# Nanobody design against the diversity-generating retroelement protein Avd

Target, bacterial Avd: MSNKEIKIIPVLYDLILWYSPKISQYPKKFKYTIGDRITNSMLEILETVIEAKYSSDQKSDFLRKANLHLEKLRFLVRLSKDLQCISIKSFEYAANKINEIGRMIGGWEKYSRQKENGQKI

Starting nanobody, numbered sequentially rather than by an antibody scheme: EVQLVESGGGLVQAGDSLRLSCTASGRTKLTGSVAWFRQAPGKEREFVSVIDLNDGDTDYADSVRGRFSISADSAKNTVYLQMNSLKPEDTAVYYCAVDEDPFLTITSDEDDYEHWGQGTQVTVSS

Folding the sequences together gives this model.
């Protein structure tokens, strides 16, 4: 059985584990709106990155979709800071991890697109 | 497509050292993970060592840990296996193999490697 894992997943998984208790502390009026949207965005990124692993010829399309979900997450996290749902320190940590994940998704998307285009030629 | 060439094998005595090289030919840059496997006569191929060319992560089979060291020289497009304190049980054909995707982790499972070299014989006499 393959033991290969996706390098992006541990970073994203740790962000999800770190962020989820923060959402529990959101003011009630934001918890089930902005908080739920953040949770859904993080899970969508995770699921879409997993789909990319199992795609033979459409990895770049899945990774482009994952990057769009990441851009949504970036905005919602900044909004959370501006609405004082998280501290500036927590926002900076989350923003740095989101940037790290974005570089990994973008790099894998570029690699995958070049591989897929090479296979067409 | 990437083609791998192993070199550095030979006949040595127990306790000696050898360094194996795995080089990609042509203009193809090695990316992802490069592993060494070995196969002794009458035995199944077994994992020896692996290196991730992007982050430097490494792993070793328990039977070689502390004696073998894997490294890479990106300028020479080459991965090395330094084998110290060789034993007769290290006698085998040694293969290098690559999985080119730099966004997947290292693995000891030979089925995860796409491209394989032809192998180089290492014989350790007592």
């Amino acid at each position: 059985m393959s033991n290969k894992e996706i390098k992006i997943i541990p970073v994203l998984y740790d962000l999800i584990l770190w962020y989820s208790p923060k959402i529990s502390q959101y003011p009630k009026k934001f918890k089930y709106t902005i908080g739920d949207r953040i949770t859904n965005s993080m899970l969508e990124i995770l699921e879409t990155v997993i789909e990319a692993k199992y795609s033979s010829d459409q990895k770049s399309d899945f990774l482009r979709k994952a990057n769009l979900h990441l851009e949504k997450l970036r905005f919602l996290v900044r909004l959370s800071k501006d609405l004082q749902c998280i501290s500036i320190k927590s926002f900076e940590y989350a923003a740095n991890k989101i940037n790290e994940i974005g570089r990994m998704i973008g790099g894998w998307e570029k690699y995958s697109r070049q591989k897929e285009n090479g296979q067409k030629i | 497509e990437v083609q791998l060439v192993e070199s550095g094998g030979g006949l040595v005595q127990a306790g000696d050292s050898l360094r194996l090289s795995c080089t990609a030919s042509g203009r193809t840059k090695l990316t992802g993970s490069v592993a060494w496997f070995r196969q002794a006569p009458g035995k199944e191929r077994e994992f020896v060592s692996v290196i991730d060319l992007n982050d430097g992560d490494t792993d070793y089979a328990d039977s070689v840990r502390g004696r073998f060291s894997i490294s890479a020289d990106s300028a020479k497009n080459t991965v090395y296996l330094q084998m110290n304190s060789l034993k007769p049980e290290d006698t085998a054909v040694y293969y290098c193999a690559v999985d080119e995707d730099p966004f997947l982790t290292i693995t000891s499972d030979e089925d995860d490697y796409e491209h394989w070299g032809q192998g180089t014989q290492v014989t350790v006499s007592s």

All structures and effects on binding described here are computed, and none has been measured.

## CDR3 against the target's loop and helix

The first candidate combines D101I, T105H and D112H in the binder's CDR3. Asp101 hydrogen-bonds to target Trp108 and rests against Tyr111, Thr105 bonds to target Lys4 and Glu5, and Asp112 contacts target Ser2 and Lys4. Predicted binding is greatly reduced, and the starting design remains the incumbent, the best design so far. No reliable pose emerges, and the damage cannot be assigned to any one edit.

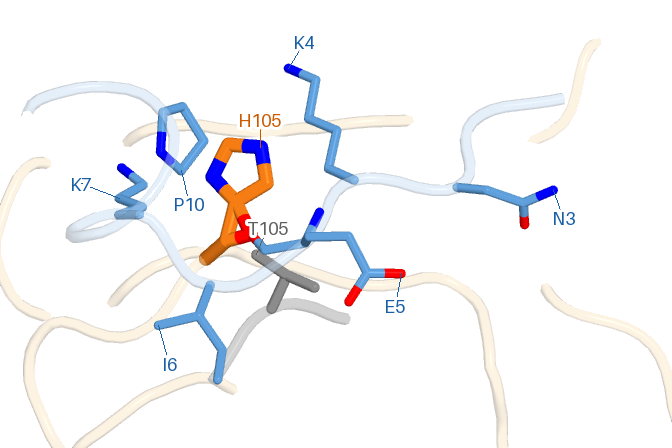
T105H near target Lys4, Glu5 and Lys7, with the old side chain gray, the new one orange and target residues blue. These views use one predicted model apiece and draw its polar contacts as dashes; the text goes by what most predictions agree on, which may be fewer bonds.

E100K, P102W and D112T are tested together. Binder Glu100 forms a salt bridge with target Lys115, Pro102 lies against target Tyr111 and bonds to Lys7 through its backbone, and Asp112 meets target Ser2 and Lys4. The modelled interaction gets much weaker, with no dependable pose. Charge repulsion from the new lysine and crowding by tryptophan are both plausible causes.

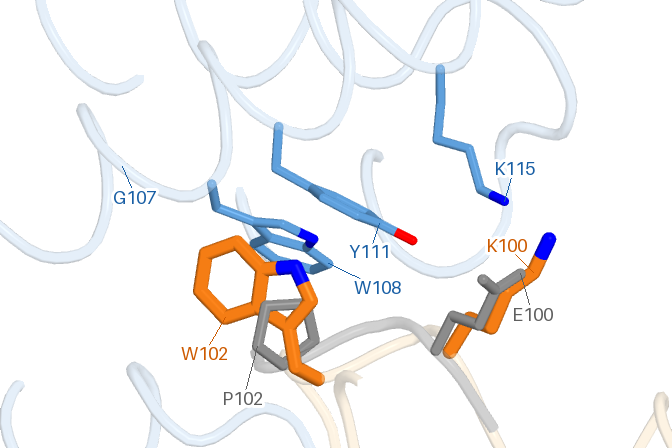
P102W and E100K overlaid on the incumbent's pose, with target Trp108, Tyr111 and Lys115.

L104Q changes a binder leucine nestled among target Lys4, Ile6 and Trp108. The edit is predicted to impair binding. Glutamine gains a hydrogen bond to Lys4 but loses contact with Trp108, while binder Glu100 loses its salt bridge and Asp101 its hydrogen bond. This largely nonpolar site appears to suit a hydrocarbon better than an amide.

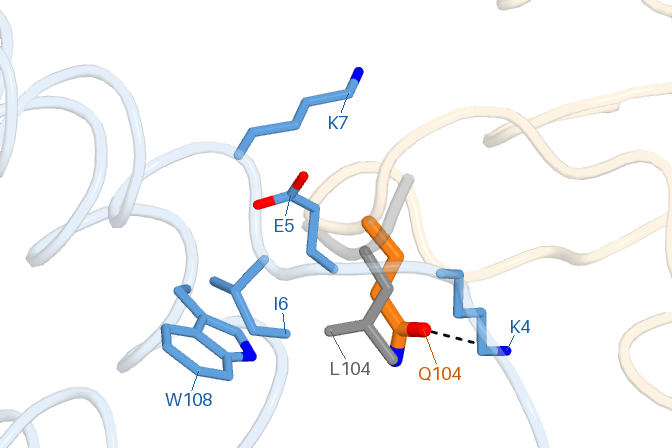
L104Q among target Lys4, Ile6 and Trp108.

The next candidate carries D55S, D101V and T105V. Binder Asp55, in CDR2, pairs with target Lys7, Asp101 contacts target Trp108 and Tyr111, and Thr105 bonds to target Lys4 and Glu5. Predicted binding falls sharply, and the complex cannot be modelled with confidence. Each edit removes a charge or hydroxyl from the interface, but their separate costs are unknown.

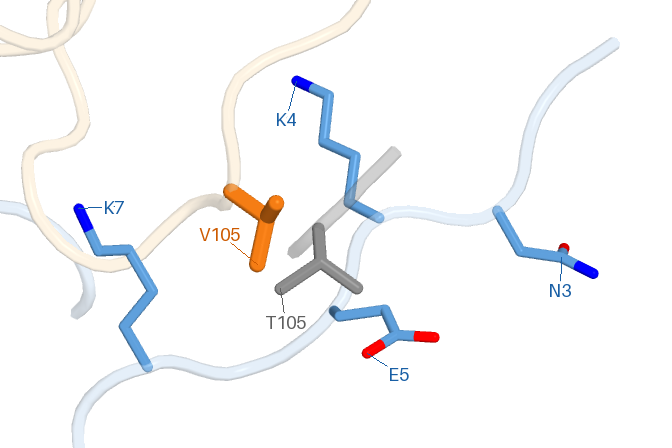
T105V beside target Lys4, Glu5 and Lys7.

D101N alone neutralizes the binder aspartate that touches target Trp108 and Tyr111. Predicted binding is essentially unchanged, and the incumbent stands. Asparagine keeps the Tyr111 contact without the bond to Trp108, and binder Pro102 loses its contact with Tyr111. Neither the charge nor the hydrogen bond at position 101 seems essential.

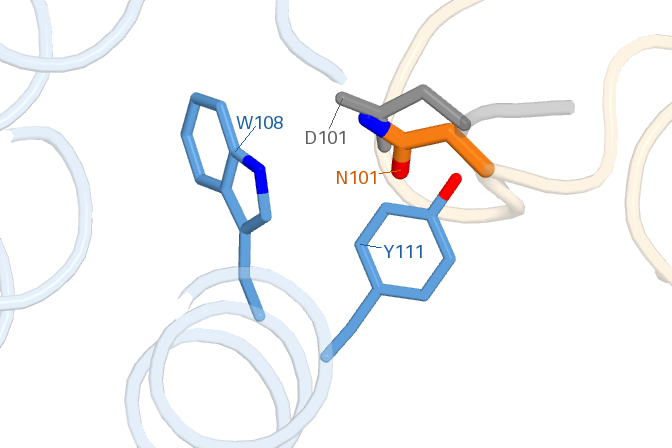
D101N with target Trp108 and Tyr111.

## Around target Lys4, Lys7 and Trp108

S33D places an acid in CDR1, where the binder's serine only grazes target Lys4. The modelled interaction gets weaker. Asp33 does form a salt bridge with Lys4, but the one between binder Glu100 and target Lys115 disappears. Lys4 already has a partner in binder Asp99, so another acid may add little while disturbing CDR3.

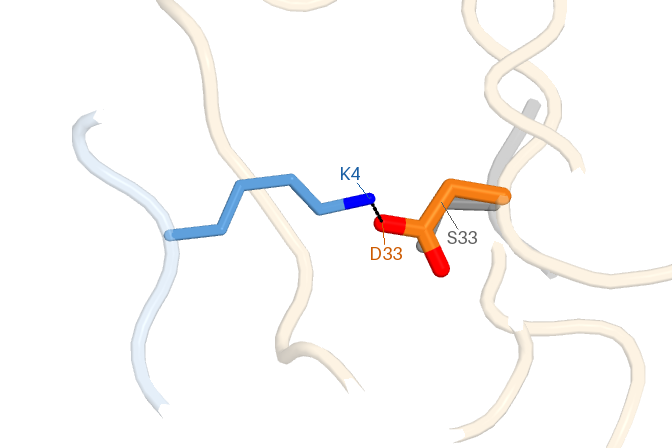
S33D next to target Lys4.

F103Y adds a hydroxyl to the binder ring that lies on target Gly107 and Trp108, at a position whose main chain bonds to that of target Lys7. Predicted binding is improved, and this candidate becomes the incumbent. Tyrosine makes the same contacts as phenylalanine, so they do not explain the gain.

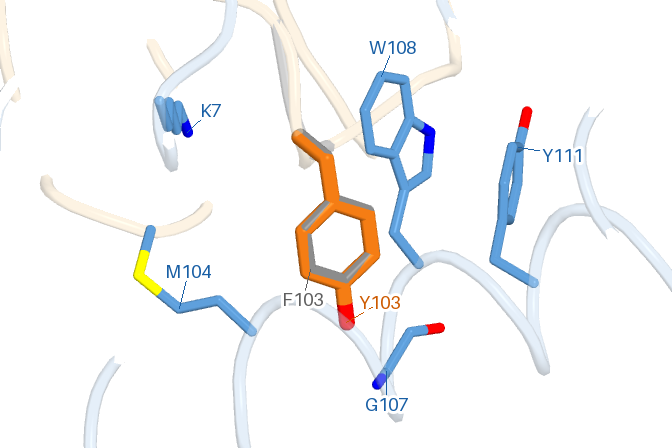
F103Y with target Lys7, Gly107, Trp108 and Tyr111.

T105L replaces the binder threonine that lies along target Glu5 and hydrogen-bonds to its backbone. The change is predicted to be harmful. Leucine preserves the main-chain pairing and reaches target Lys7, but cannot supply the side-chain hydrogen bond. Binder Tyr103 gains contact with target Tyr111 as Asp101 loses packing against target Trp108. The missing hydroxyl probably outweighs the added nonpolar contact.

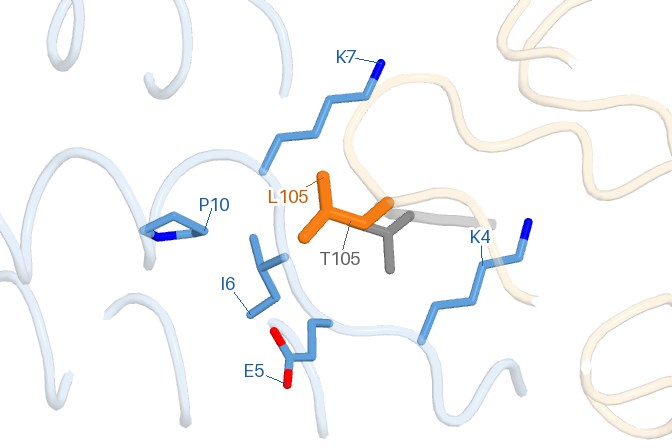
T105L alongside target Glu5 and Lys7.

Y103Q exchanges the binder ring on target Gly107 and Trp108 for a flexible amide. Predicted binding is greatly reduced, leaving no credible pose. Since both phenylalanine and tyrosine are accommodated, the site likely needs a broad, flat side chain to cover the helix surface that glycine leaves open.

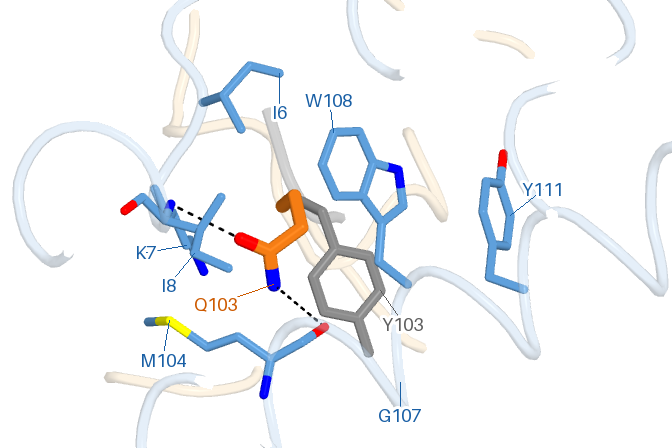
Y103Q near target Lys7, Gly107, Trp108 and Tyr111.

In CDR2, D52S removes a binder carboxylate that pairs with target Lys7. The modelled interaction weakens. Serine still hydrogen-bonds to Lys7, while binder Asp112 loses a bond to the backbone of target Asn3. A neutral hydroxyl is apparently an incomplete substitute for the salt bridge.

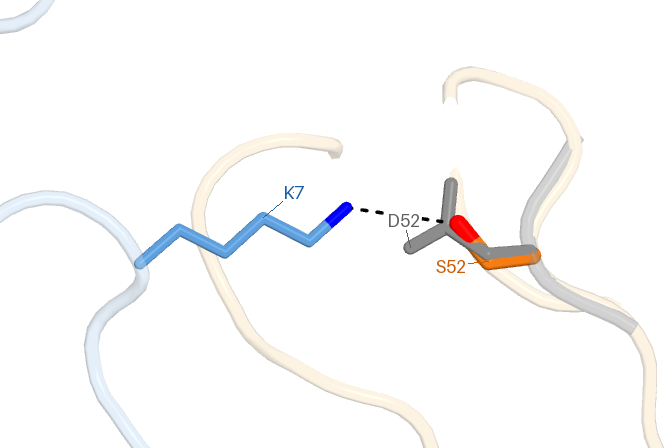
D52S facing target Lys7.

P102T alters the binder proline that touches target Tyr111 and bonds through its backbone to Lys7. This single edit is predicted to impair binding severely, and no convincing pose is found. Proline restricts backbone rotation, so it may hold CDR3 in the shape this surface requires.

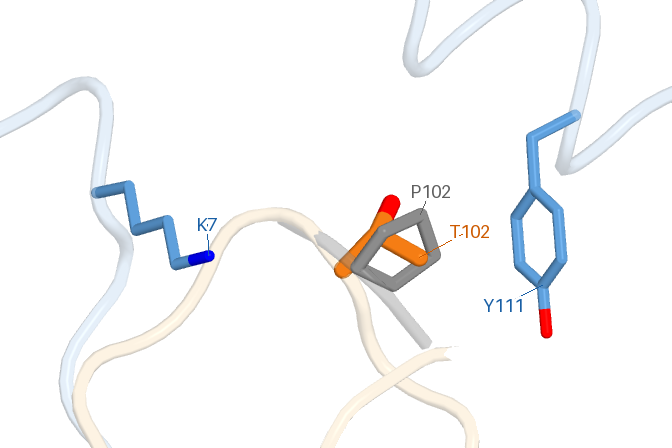
P102T overlaid on the incumbent's pose, with target Lys7 and Tyr111.

## The target's N-terminus and neighboring contacts

P102S, T107L and D112Y form the next candidate. Binder Pro102 contacts target Lys7 and Tyr111, Thr107 rests on target Lys4, and Asp112 bonds to target Ser2, Asn3 and Lys4. Predicted binding drops steeply, and the binder's placement is uncertain. Losing the proline could suffice, although the bulkier residues at 107 and 112 may also crowd the N-terminus.

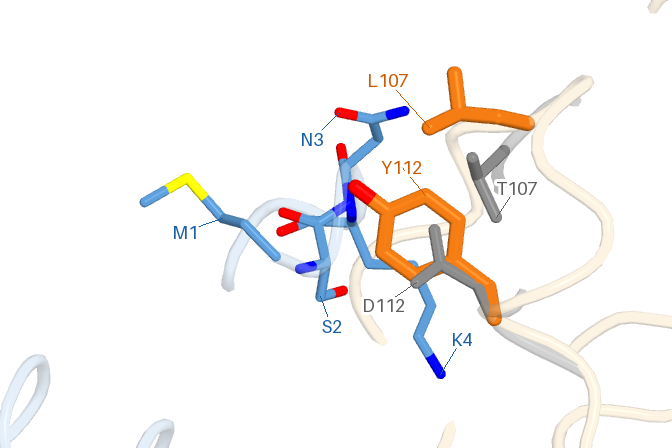
D112Y and T107L overlaid on the incumbent's pose, with target Met1, Ser2, Asn3 and Lys4.

D109N removes the charge from a binder aspartate that touches and hydrogen-bonds to target Asn3. The edit is predicted to be helpful and joins F103Y in the incumbent. Asn109 only brushes target Ser2, binder Thr107 gains contact with Asn3, and Asp99 loses its packing against target Lys4. These shifts offer no clear explanation, though less charge may ease repulsion within the acidic CDR3.

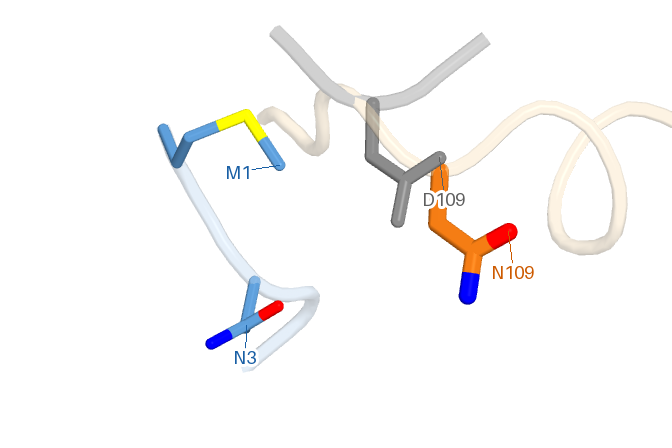
D109N near target Met1 and Asn3.

T107A, D111N and D112E are introduced together. Binder Thr107 lies against target Asn3 and Lys4, Asp111 has no persistent target contact, and Asp112 now forms a salt bridge with Lys4. The modelled interaction gets much stronger, and all three edits pass into the incumbent.

Ala107 keeps the threonine's contacts, and Asn111 stays clear of the target. Glu112 lies along Asn3 and Lys4, bonding to the Lys4 backbone in place of the salt bridge. Elsewhere in the binder, Ser33 bonds to Lys4, Asp99 regains its packing there, and the Ser108 backbone bonds to target Ser2. The N-terminus seems better seated, though this candidate cannot separate the edits' contributions.

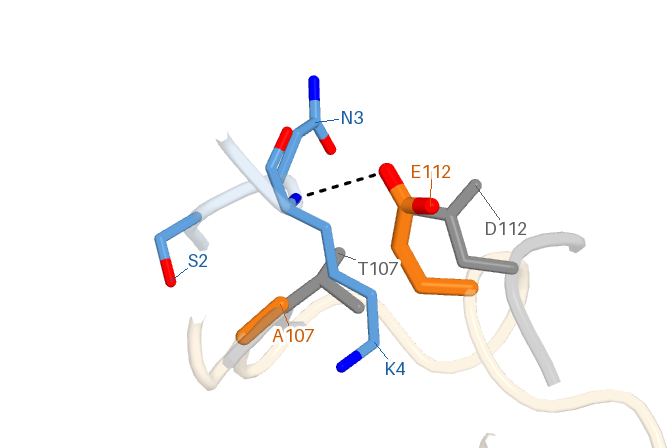
T107A and D112E with target Ser2, Asn3 and Lys4.

N54G deletes a CDR2 side chain that makes only glancing contact with target Lys7. It is predicted to be harmless but brings no gain, so the incumbent keeps its asparagine. Glycine makes no lasting target contact, which suggests this position is peripheral.

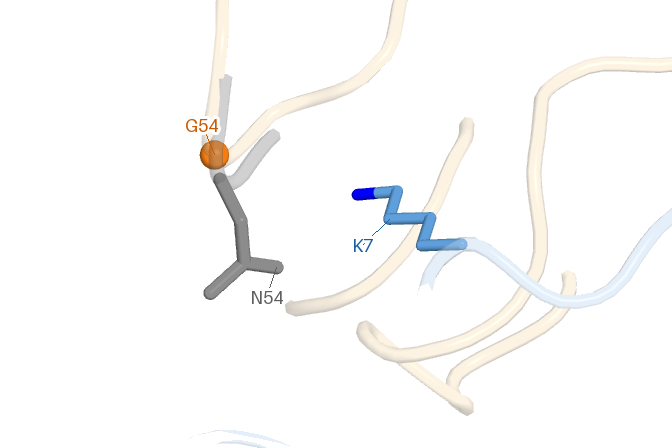
N54G near target Lys7.

P102V puts a branched hydrocarbon in place of the binder proline that contacts target Lys7 and Tyr111. Predicted binding is greatly reduced. Valine keeps the backbone bond to Lys7 but loses Tyr111. Farther along CDR3, Ser108 loses a bond to target Ser2, and Glu112 and Tyr113 lose contacts with target Lys4. As with the other replacements here, the result points to a need for proline's shape and rigidity.

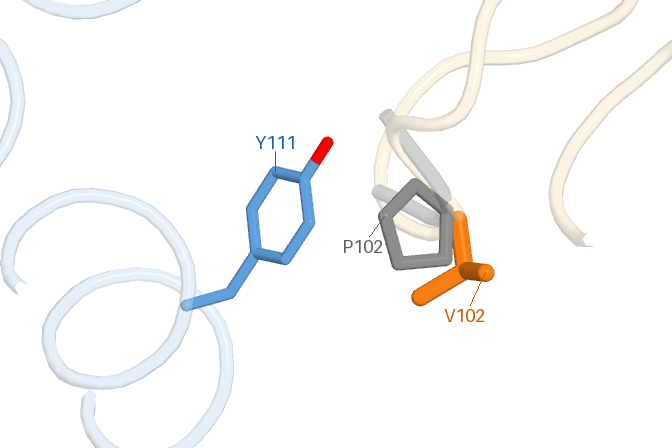
P102V beside target Tyr111.

E112D shortens the binder glutamate that lies along target Asn3 and Lys4 and bonds to the Lys4 backbone. The reversion is predicted to be very harmful. Aspartate bonds instead to target Ser2 and the Asn3 backbone, and binder Asn109 gains a bond to target Met1. However, binder Ser108 loses its backbone bonds to Ser2, and Glu100 loses its salt bridge with target Lys115. The charge is the same, so glutamate's extra reach probably matters in this background.

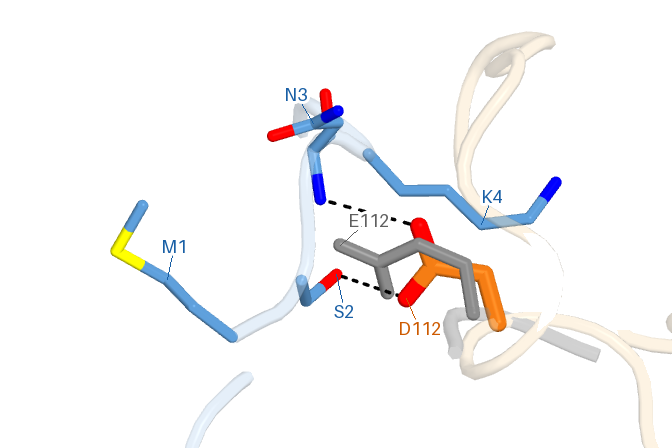
E112D with target Met1, Ser2, Asn3 and Lys4.

## The interface as a whole

The best design carries F103Y, T107A, D109N, D111N and D112E. Its interface is modelled with confidence, and its predicted binding is greatly improved over the start.

Final nanobody: EVQLVESGGGLVQAGDSLRLSCTASGRTKLTGSVAWFRQAPGKEREFVSVIDLNDGDTDYADSVRGRFSISADSAKNTVYLQMNSLKPEDTAVYYCAVDEDPYLTIASNENEYEHWGQGTQVTVSS

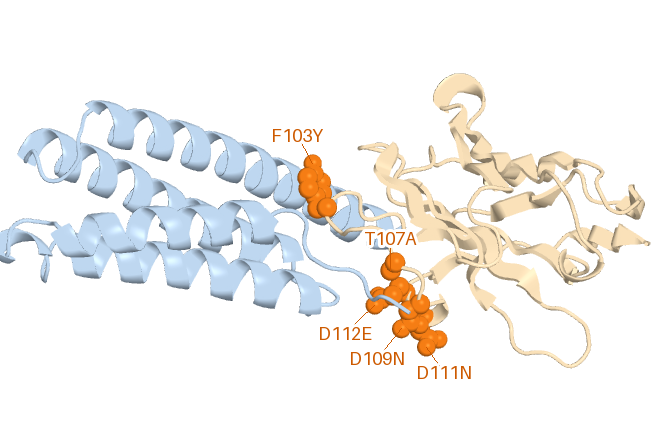
The final complex, with the target pale blue, the binder pale orange and side chains that differ from the start as orange spheres.

The predictions favor a CDR3 that pairs with the backbone of Avd's N-terminal loop while covering the helix at target Gly107, Trp108 and Tyr111. On the binder, this calls for proline at 102, an aromatic ring at 103 (preferably tyrosine), nonpolar leucine at 104 and threonine's hydroxyl at 105. Near target residues 1 to 4, the models prefer neutral asparagine at binder position 109 and glutamate over aspartate at 112. Ala107 and Asn111 accompany these but are not tested singly.

Binder acids meet the target's lysines: Asp52 and Asp55 at Lys7, Asp99 at Lys4 and Glu100 at Lys115. Of these, only Asp52 is tested alone, and its charge is favored. Asn101 and Gly54 are tolerated. The predictions argue against replacing Pro102, putting glutamine at 103 or 104, putting leucine at 105, shortening Glu112 or adding an acid at 33, where a new salt bridge comes with the loss of another.